Interviewer: Which surface of the target does this nanobody cover?

Designer: Mostly strands and neighbouring loops of a DUF424 domain-containing protein from unclassified Candidatus Bathyarchaeota. All structures and outcomes here are computed predictions, so real binding may differ.

Interviewer: The target sequence is: MSEVYLRTSKHGRDTLVAVCDAELLGQTLKGGRVPFKVSEEFYKGIPGNIEEAIEAMHHATICNLVGKRIVEAAIDKKLVHSKAVIYFGDTPHAQIVKL

The starting nanobody is: EVQLVESGGGLVQPGRSLTLSCAASGFFFDFSVLGWYRQAPGKQRELVAAIFARAADYADSVKGRFTISRDNAKNSIYLQMNSLRPEDTALYYCAKLPAGGADPGDDGEHDYWGQGTQVTVSS

Computed backbone of the complex, before any changes:
């Protein structure tokens, strides 16, 4: 039973890490300004745990996170600031670009 | 279709300021990481500023001099460039970085950028 799906990919000179809480995959999140689809094509990587996702984020130049579990953990580890978070009801979404 | 249209470039003297603008369409602007790349002649394109939500970050070479901002109501981002130097001379591109698969018809796997606006800093 996985906590998250973790996907790593290369985009030119960038390494993108996409993480979603496992239960969110394929869902459309409501409660924001517009609905947000947790797309399988974007988020369906390998199943994993929070520790693995945090480690992958340390090596990424772009992080894209959705879900309370992963976003709260990333804030706790100081990888994400609250300014980088938007919400769909109680579900957070964050994107980080490291320059 | 993703469209990014830059404007505001020009020829300026060192120490002066310019503001670049970018009008965007064809994607969910609110959910996108947007930024500014630049490419000087003979150099690789480099990302100099990026913004998502209320969070912005900058390359070391422009920190303290450049400020990125966004206006979600106008689907636009801006780059305020102060204290310009000759090494800032480049073609500046507005860019959409990869995002989640919320955009219709976009796989979320690609950078997109416009045609660019030229900034030349010279005496």
């Amino acid at each position: 039973m996985s906590e998250v799906y973790l996907r790593t990919s290369k985009h030119g000179r960038d390494t993108l890490v996409a993480v979603c809480d496992a239960e969110l995959l394929g869902q459309t999140l409501k409660g924001g300004r517009v609905p947000f689809k947790v797309s399988e094509e974007f988020y369906k990587g390998i199943p994993g745990n929070i520790e693995e996702a945090i480690e992958a984020m340390h090596h990424a130049t772009i992080c894209n996170l959705v879900g309370k579990r992963i976003v709260e953990a990333a804030i706790d580890k100081k990888l994400v600031h609250s300014k980088a978070v938007i919400y769909f009801g109680d579900t957070p979404h964050a994107q980080i670009v490291k320059l | 279709e993703v469209q990014l249209v830059e404007s505001g470039g020009g020829l300026v003297q060192p120490g002066r300021s310019l503001t670049l603008s970018c009008a965007a369409s064809g994607f969910f602007f609110d959910f996108s990481v947007l930024g500014w790349y630049r490419q000087a002649p003979g150099k690789q394109r480099e990302l100099v500023a990026a913004i998502f939500a209320r969070a912005a970050d900058y390359a070391d070479s422009v920190k303290g001099r450049f400020t990125i901002s966004r206006d979600n109501a106008k689907n636009s981002i801006y780059l305020q460039m102060n204290s310009l130097r000759p090494e800032d001379t480049a073609l500046y591109y507005c860019a959409k970085l990869p995002a989640g698969g919320a955009d219709p018809g976009d796989d979320g796997e690609h950078d997109y950028w416009g045609q660019g606006t030229q900034v030349t800093v010279s005496s």

Numbering is sequential along each chain, not by an antibody scheme. Substituted residues are the binder's, and their contact partners the target's. In CDR2, R54 rests against K83 and shares a backbone hydrogen bond with it. What does R54G do?

Designer: The predicted effect is negative. The hydrogen bond survives but the packing goes, suggesting that the side chain contributes.

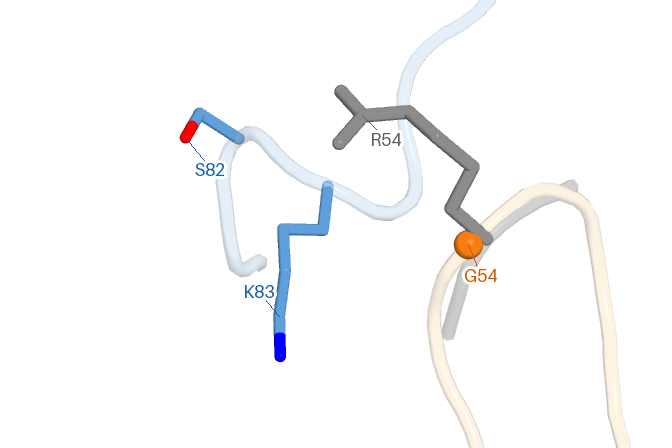
R54G beside target S82 and K83, with the old side chain gray, the new one orange and target residues blue. Dashes in these pictures mark polar contacts in a single prediction; the text counts only contacts that most of the models share.

Interviewer: A55 sits against K83 and A84. What about A55E?

Designer: It is strongly disfavored by the calculation, and no reliable pose emerges. Glutamate may be too large here, despite the nearby lysine.

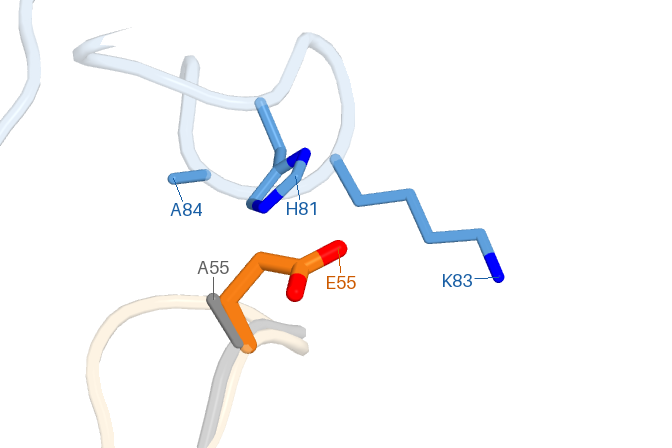
A55E with target H81, K83 and A84.

Interviewer: And A53D, where alanine touches A84?

Designer: The predicted effect is strongly negative, again without a dependable pose. Burying a charge there is probably costly.

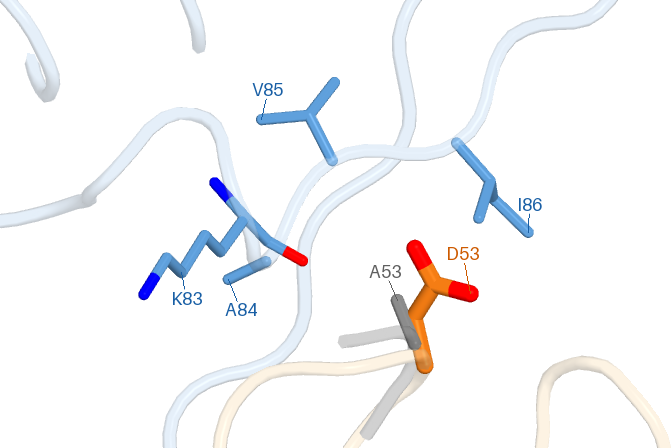
A53D laid onto the earlier pose, near target K83 through I86.

Interviewer: In CDR3, A99 grazes F42, N64 and Q95, while E109 forms a salt bridge with R7 and contacts H11. How does A99S/E109F fare?

Designer: It is favored and becomes the working design. S99 makes a backbone hydrogen bond to N64, and F109 lies against R7, H11 and F42. Broad aromatic packing may outweigh the salt bridge, though either substitution could be responsible.

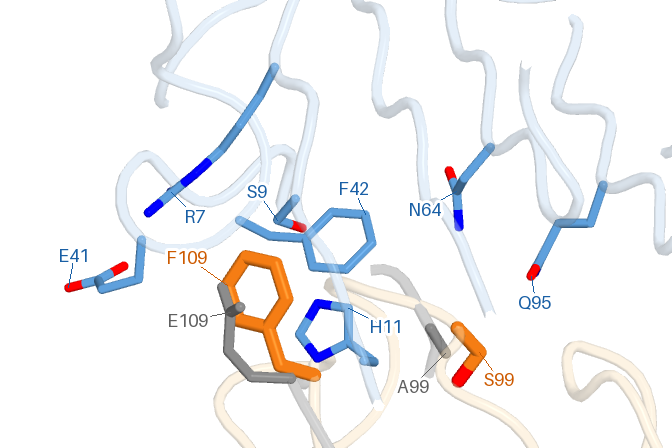
A99S/E109F with target R7, H11, F42 and N64.

Interviewer: D57 touches L99, and D111 has no stable partner. What about D57N/D111L?

Designer: The predicted effect is positive, so both are kept. N57 hydrogen-bonds to the V97 backbone, while L111 still lacks a partner. An amide can donate a hydrogen bond that aspartate cannot, a plausible explanation, although the two substitutions aren't separated.

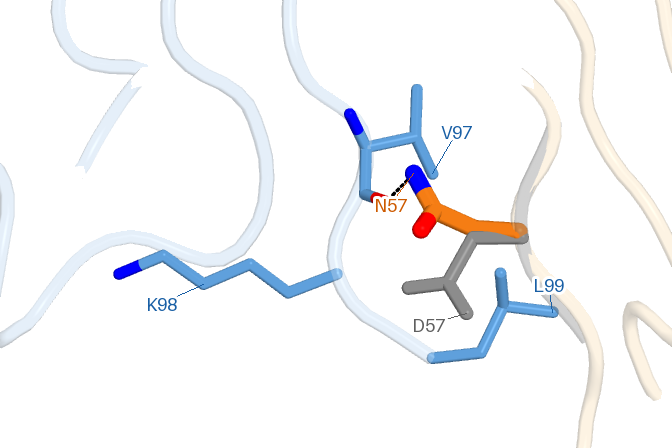
D57N beside target V97, K98 and L99.

Interviewer: F52 in CDR2 nestles among A84, I86, A94 and Q95. What happens with F52I?

Designer: The calculation strongly disfavors it. Isoleucine reaches V97 but loses I86 and A94, and binder F31 also loses I86. A smaller, branched side chain apparently cannot replace the ring.

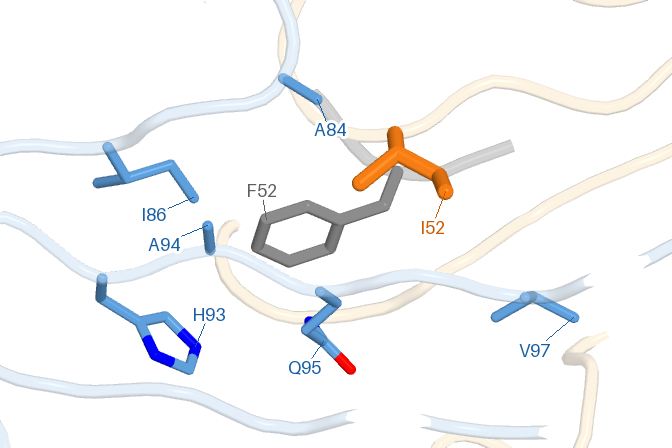
F52I among target A84, I86, A94, Q95 and V97.

Interviewer: R54 leans on K83, and F109 now on H11, L16 and F42. And R54W/F109Y?

Designer: This mutant is disfavored. W54 keeps only the backbone bond to K83, and Y109 gains a hydrogen bond to the F42 backbone but leaves L16. Either loss of packing might matter.

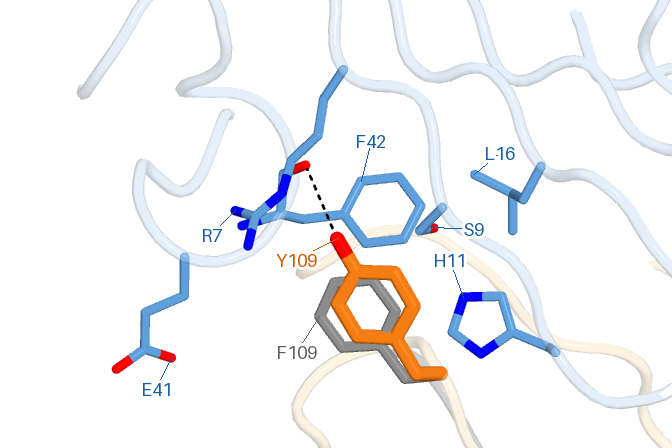
F109Y with target H11, L16 and F42.

Interviewer: F52Y/G108Q alters the ring beside I86 and A94, and a CDR3 glycine that skims F42. What follows?

Designer: A negative predicted effect. Y52 retains its packing and hydrogen-bonds to H93, while Q108 bonds to S39 and meets F42. These added contacts don't explain the result.

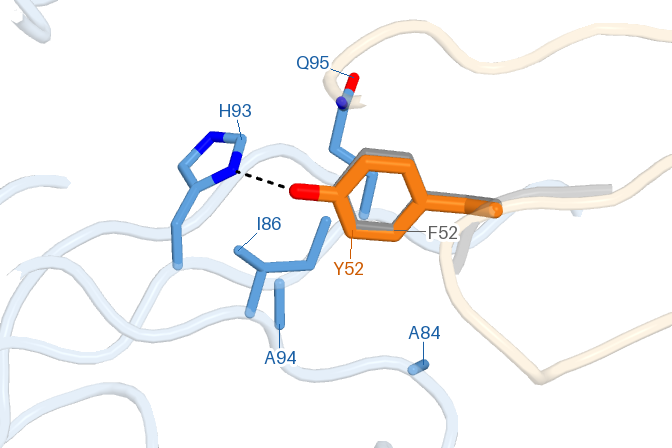
F52Y among target A84, I86, H93, A94 and Q95.

Interviewer: Binder D107 lies against target E41, another negative charge. What does D107A do?

Designer: The predicted effect is neutral, and D107 stays. Alanine removes both the like-charge pairing and the contact, which may offset each other.

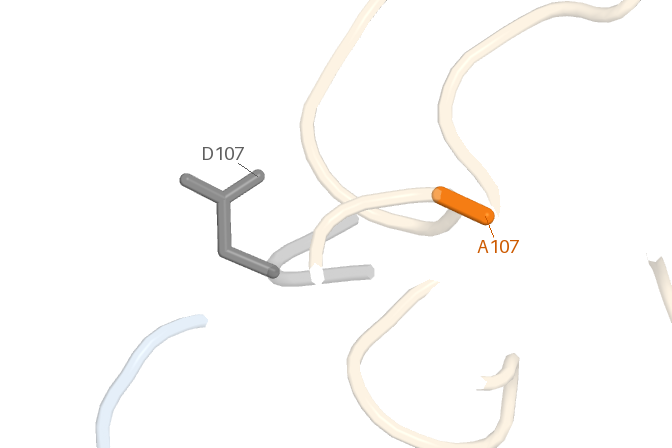
D107A, with the old binder laid onto the new pose.

Interviewer: F28 in CDR1 touches V34, and F109 touches H11, L16 and F42. How about F28W/F109L?

Designer: Essentially no change, so neither is kept. W28 still meets V34, L109 meets E41 and F42, and binder N57 loses its bond to V97. Both positions may tolerate other hydrophobic residues, unless opposing effects cancel.

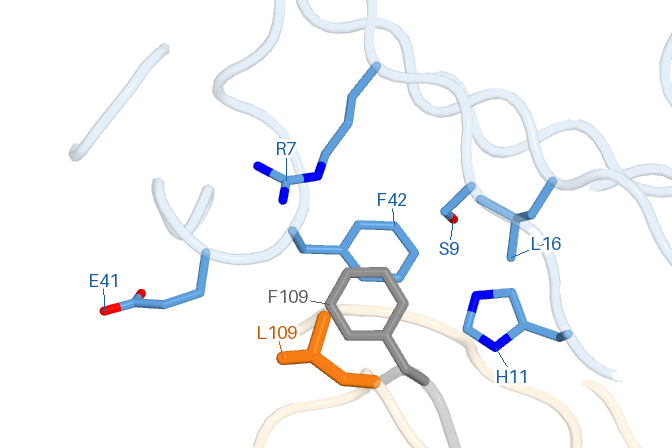
F109L with target H11, L16, E41 and F42.

Interviewer: F31 covers V34, I86 and F88, with a backbone hydrogen bond to Q95, and R54 contacts K83. What of F31D/R54G?

Designer: It is disfavored by the calculation. D31 retains only I86, and G54 only its backbone bond. Aspartate seems ill suited to that oily patch, but R54G was already unfavorable alone.

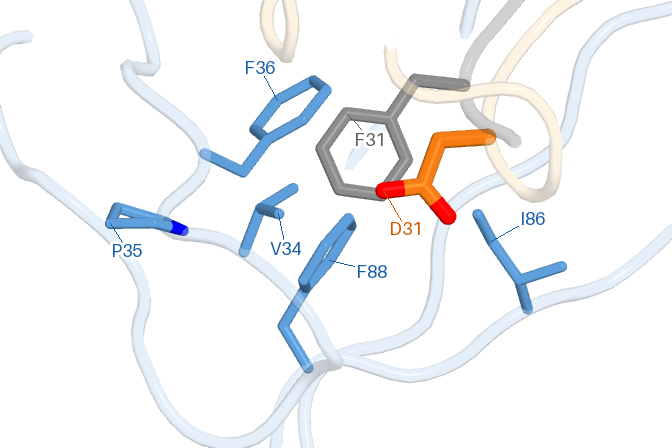
F31D near target V34, I86 and F88.

Interviewer: Binder V33, in CDR1, rests on Q95 and V97. And V33L?

Designer: The predicted effect is positive, and it joins the working design. Leucine keeps both partners, perhaps filling the space more fully. In the binder framework, L47 gains contact with V97 as CDR2's A50 loses it, and R45 makes a backbone hydrogen bond to R13.

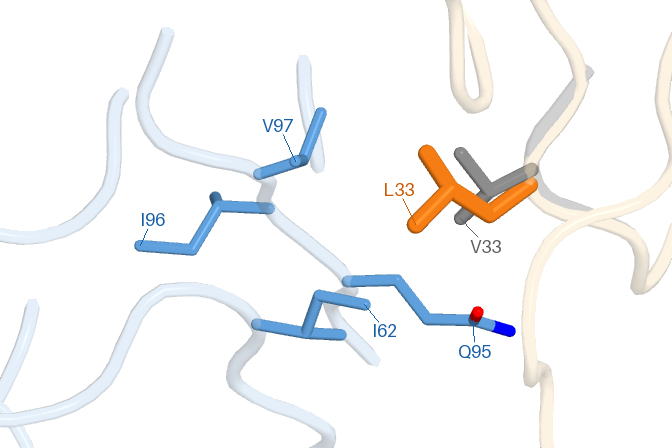
V33L with target I62, Q95, I96 and V97.

Interviewer: G108 hardly reaches F42. What does G108W do?

Designer: It comes out about level, so glycine stays. Tryptophan spreads over S39, E41 and F42, but binder F109 loses R7, possibly an even trade.

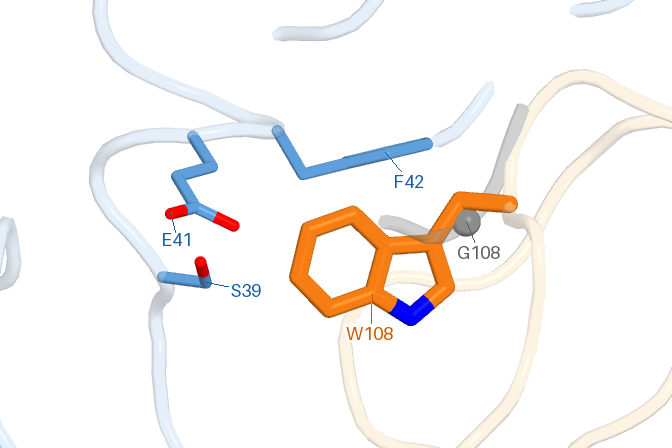
G108W beside target S39, E41 and F42.

Interviewer: In CDR3, P98 sits on L16 and I62, and A102 brushes P35. What about P98T/A102Y?

Designer: The calculation disfavors it. Y102 reaches F36, but T98 makes only glancing contacts, and binder S99 loses its backbone bond to N64. Proline may hold the loop in shape, though this pair cannot establish that.

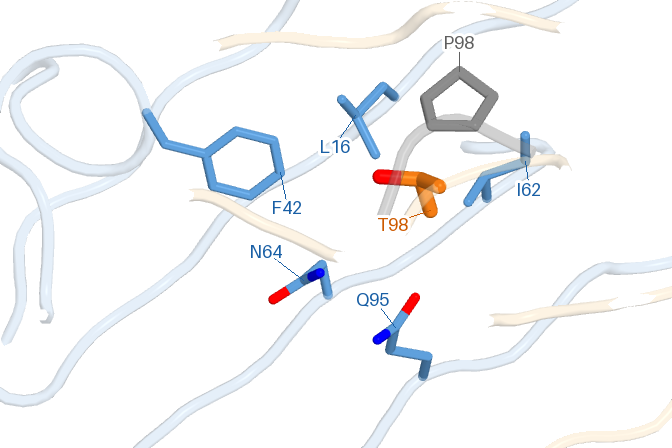
P98T with target L16, F42, I62, N64 and Q95.

Interviewer: And R54G/P98T, changing the residues that contact K83, L16 and I62?

Designer: The predicted effect is strongly negative. G54 keeps its backbone bond, but both positions lose their packing. Binder A55 and S99 also lose backbone bonds to K83 and N64 respectively. Loosening two loops together probably compounds the cost.

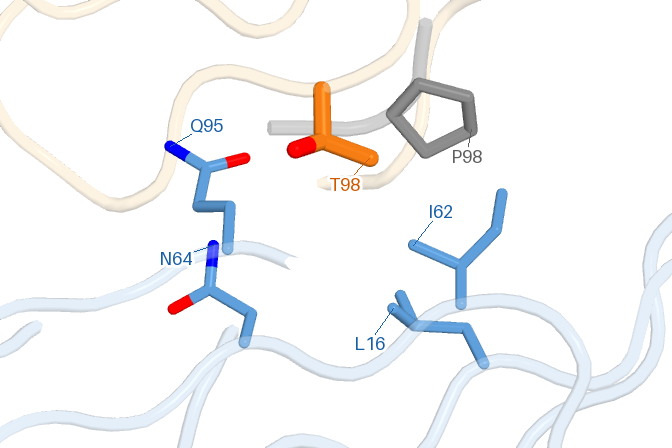
P98T near target L16, I62, N64 and Q95.

Interviewer: A50 now only grazes V97, while F52 meets A84, I86, A94 and Q95. How does A50I/F52N fare?

Designer: It is heavily disfavored. I50 presses on V97 and N52 hydrogen-bonds to Q95, but the ring's packing disappears, as does binder R54's backbone bond to K83. Given F52I, losing the ring is the likelier cause.

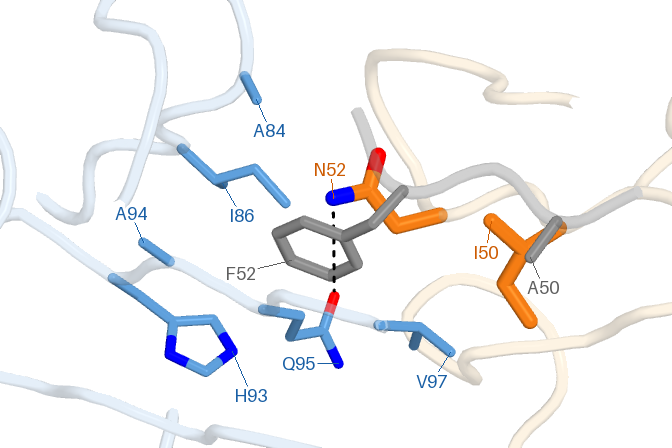
A50I/F52N among target A84, I86, A94, Q95 and V97.

Interviewer: F52E/N57F replaces that same ring and the asparagine that bonds to V97 and touches L99. What happens?

Designer: A large negative predicted effect. F57 lies along I96, V97 and L99 without the hydrogen bond, while E52 scarcely reaches A84 and Q95. A charge probably suits this largely nonpolar site poorly, though both substitutions may contribute.

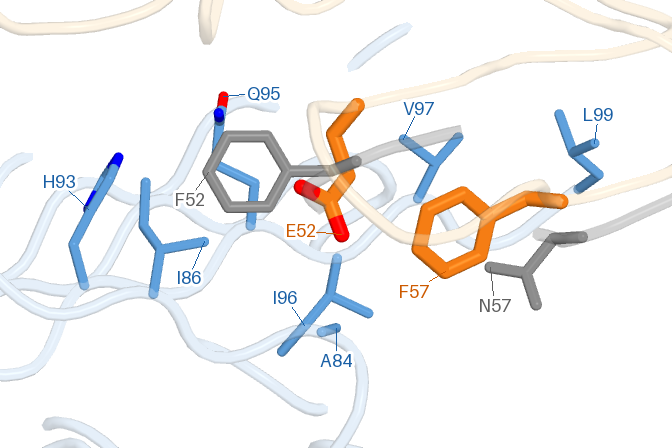
F52E/N57F with target A84, Q95, I96, V97 and L99.

Interviewer: Which design is best overall?

Designer: The one carrying V33L/D57N/A99S/E109F/D111L. The calculation favors it greatly over the start and predicts its interface with confidence.

Its sequence is: EVQLVESGGGLVQPGRSLTLSCAASGFFFDFSLLGWYRQAPGKQRELVAAIFARAANYADSVKGRFTISRDNAKNSIYLQMNSLRPEDTALYYCAKLPSGGADPGDDGFHLYWGQGTQVTVSS

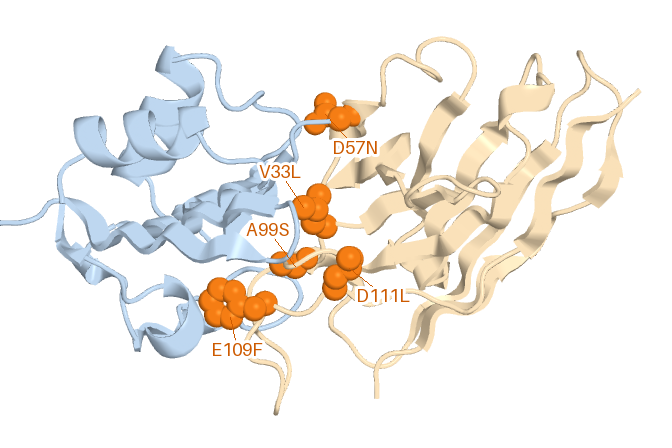
The final complex, with the target pale blue, the binder pale orange and side chains that differ from the start as orange spheres.

Interviewer: So what does this target want from a binder?

Designer: The predictions favor hydrophobic packing on its strands, supported by backbone hydrogen bonds. The clearest preference is phenylalanine at binder position 52, against A84, I86, A94 and Q95, since every mutant replacing it fares worse. Binder F31 covers V34, I86 and F88, and leucine is preferred to valine at position 33, over Q95 and V97.

Around that core, they favor small alanines at binder positions 53 and 55, with R54 against K83. Evidence from paired substitutions also supports N57 bonding to the V97 backbone, P98 on L16 and I62, S99 beside N64, and a hydrophobic residue such as F109 near F42.

They argue against acidic residues at binder positions 53 and 55, and probably 31 and 52, and against glycine at 54. Extra contacts alone, as at position 108, need not improve predicted binding.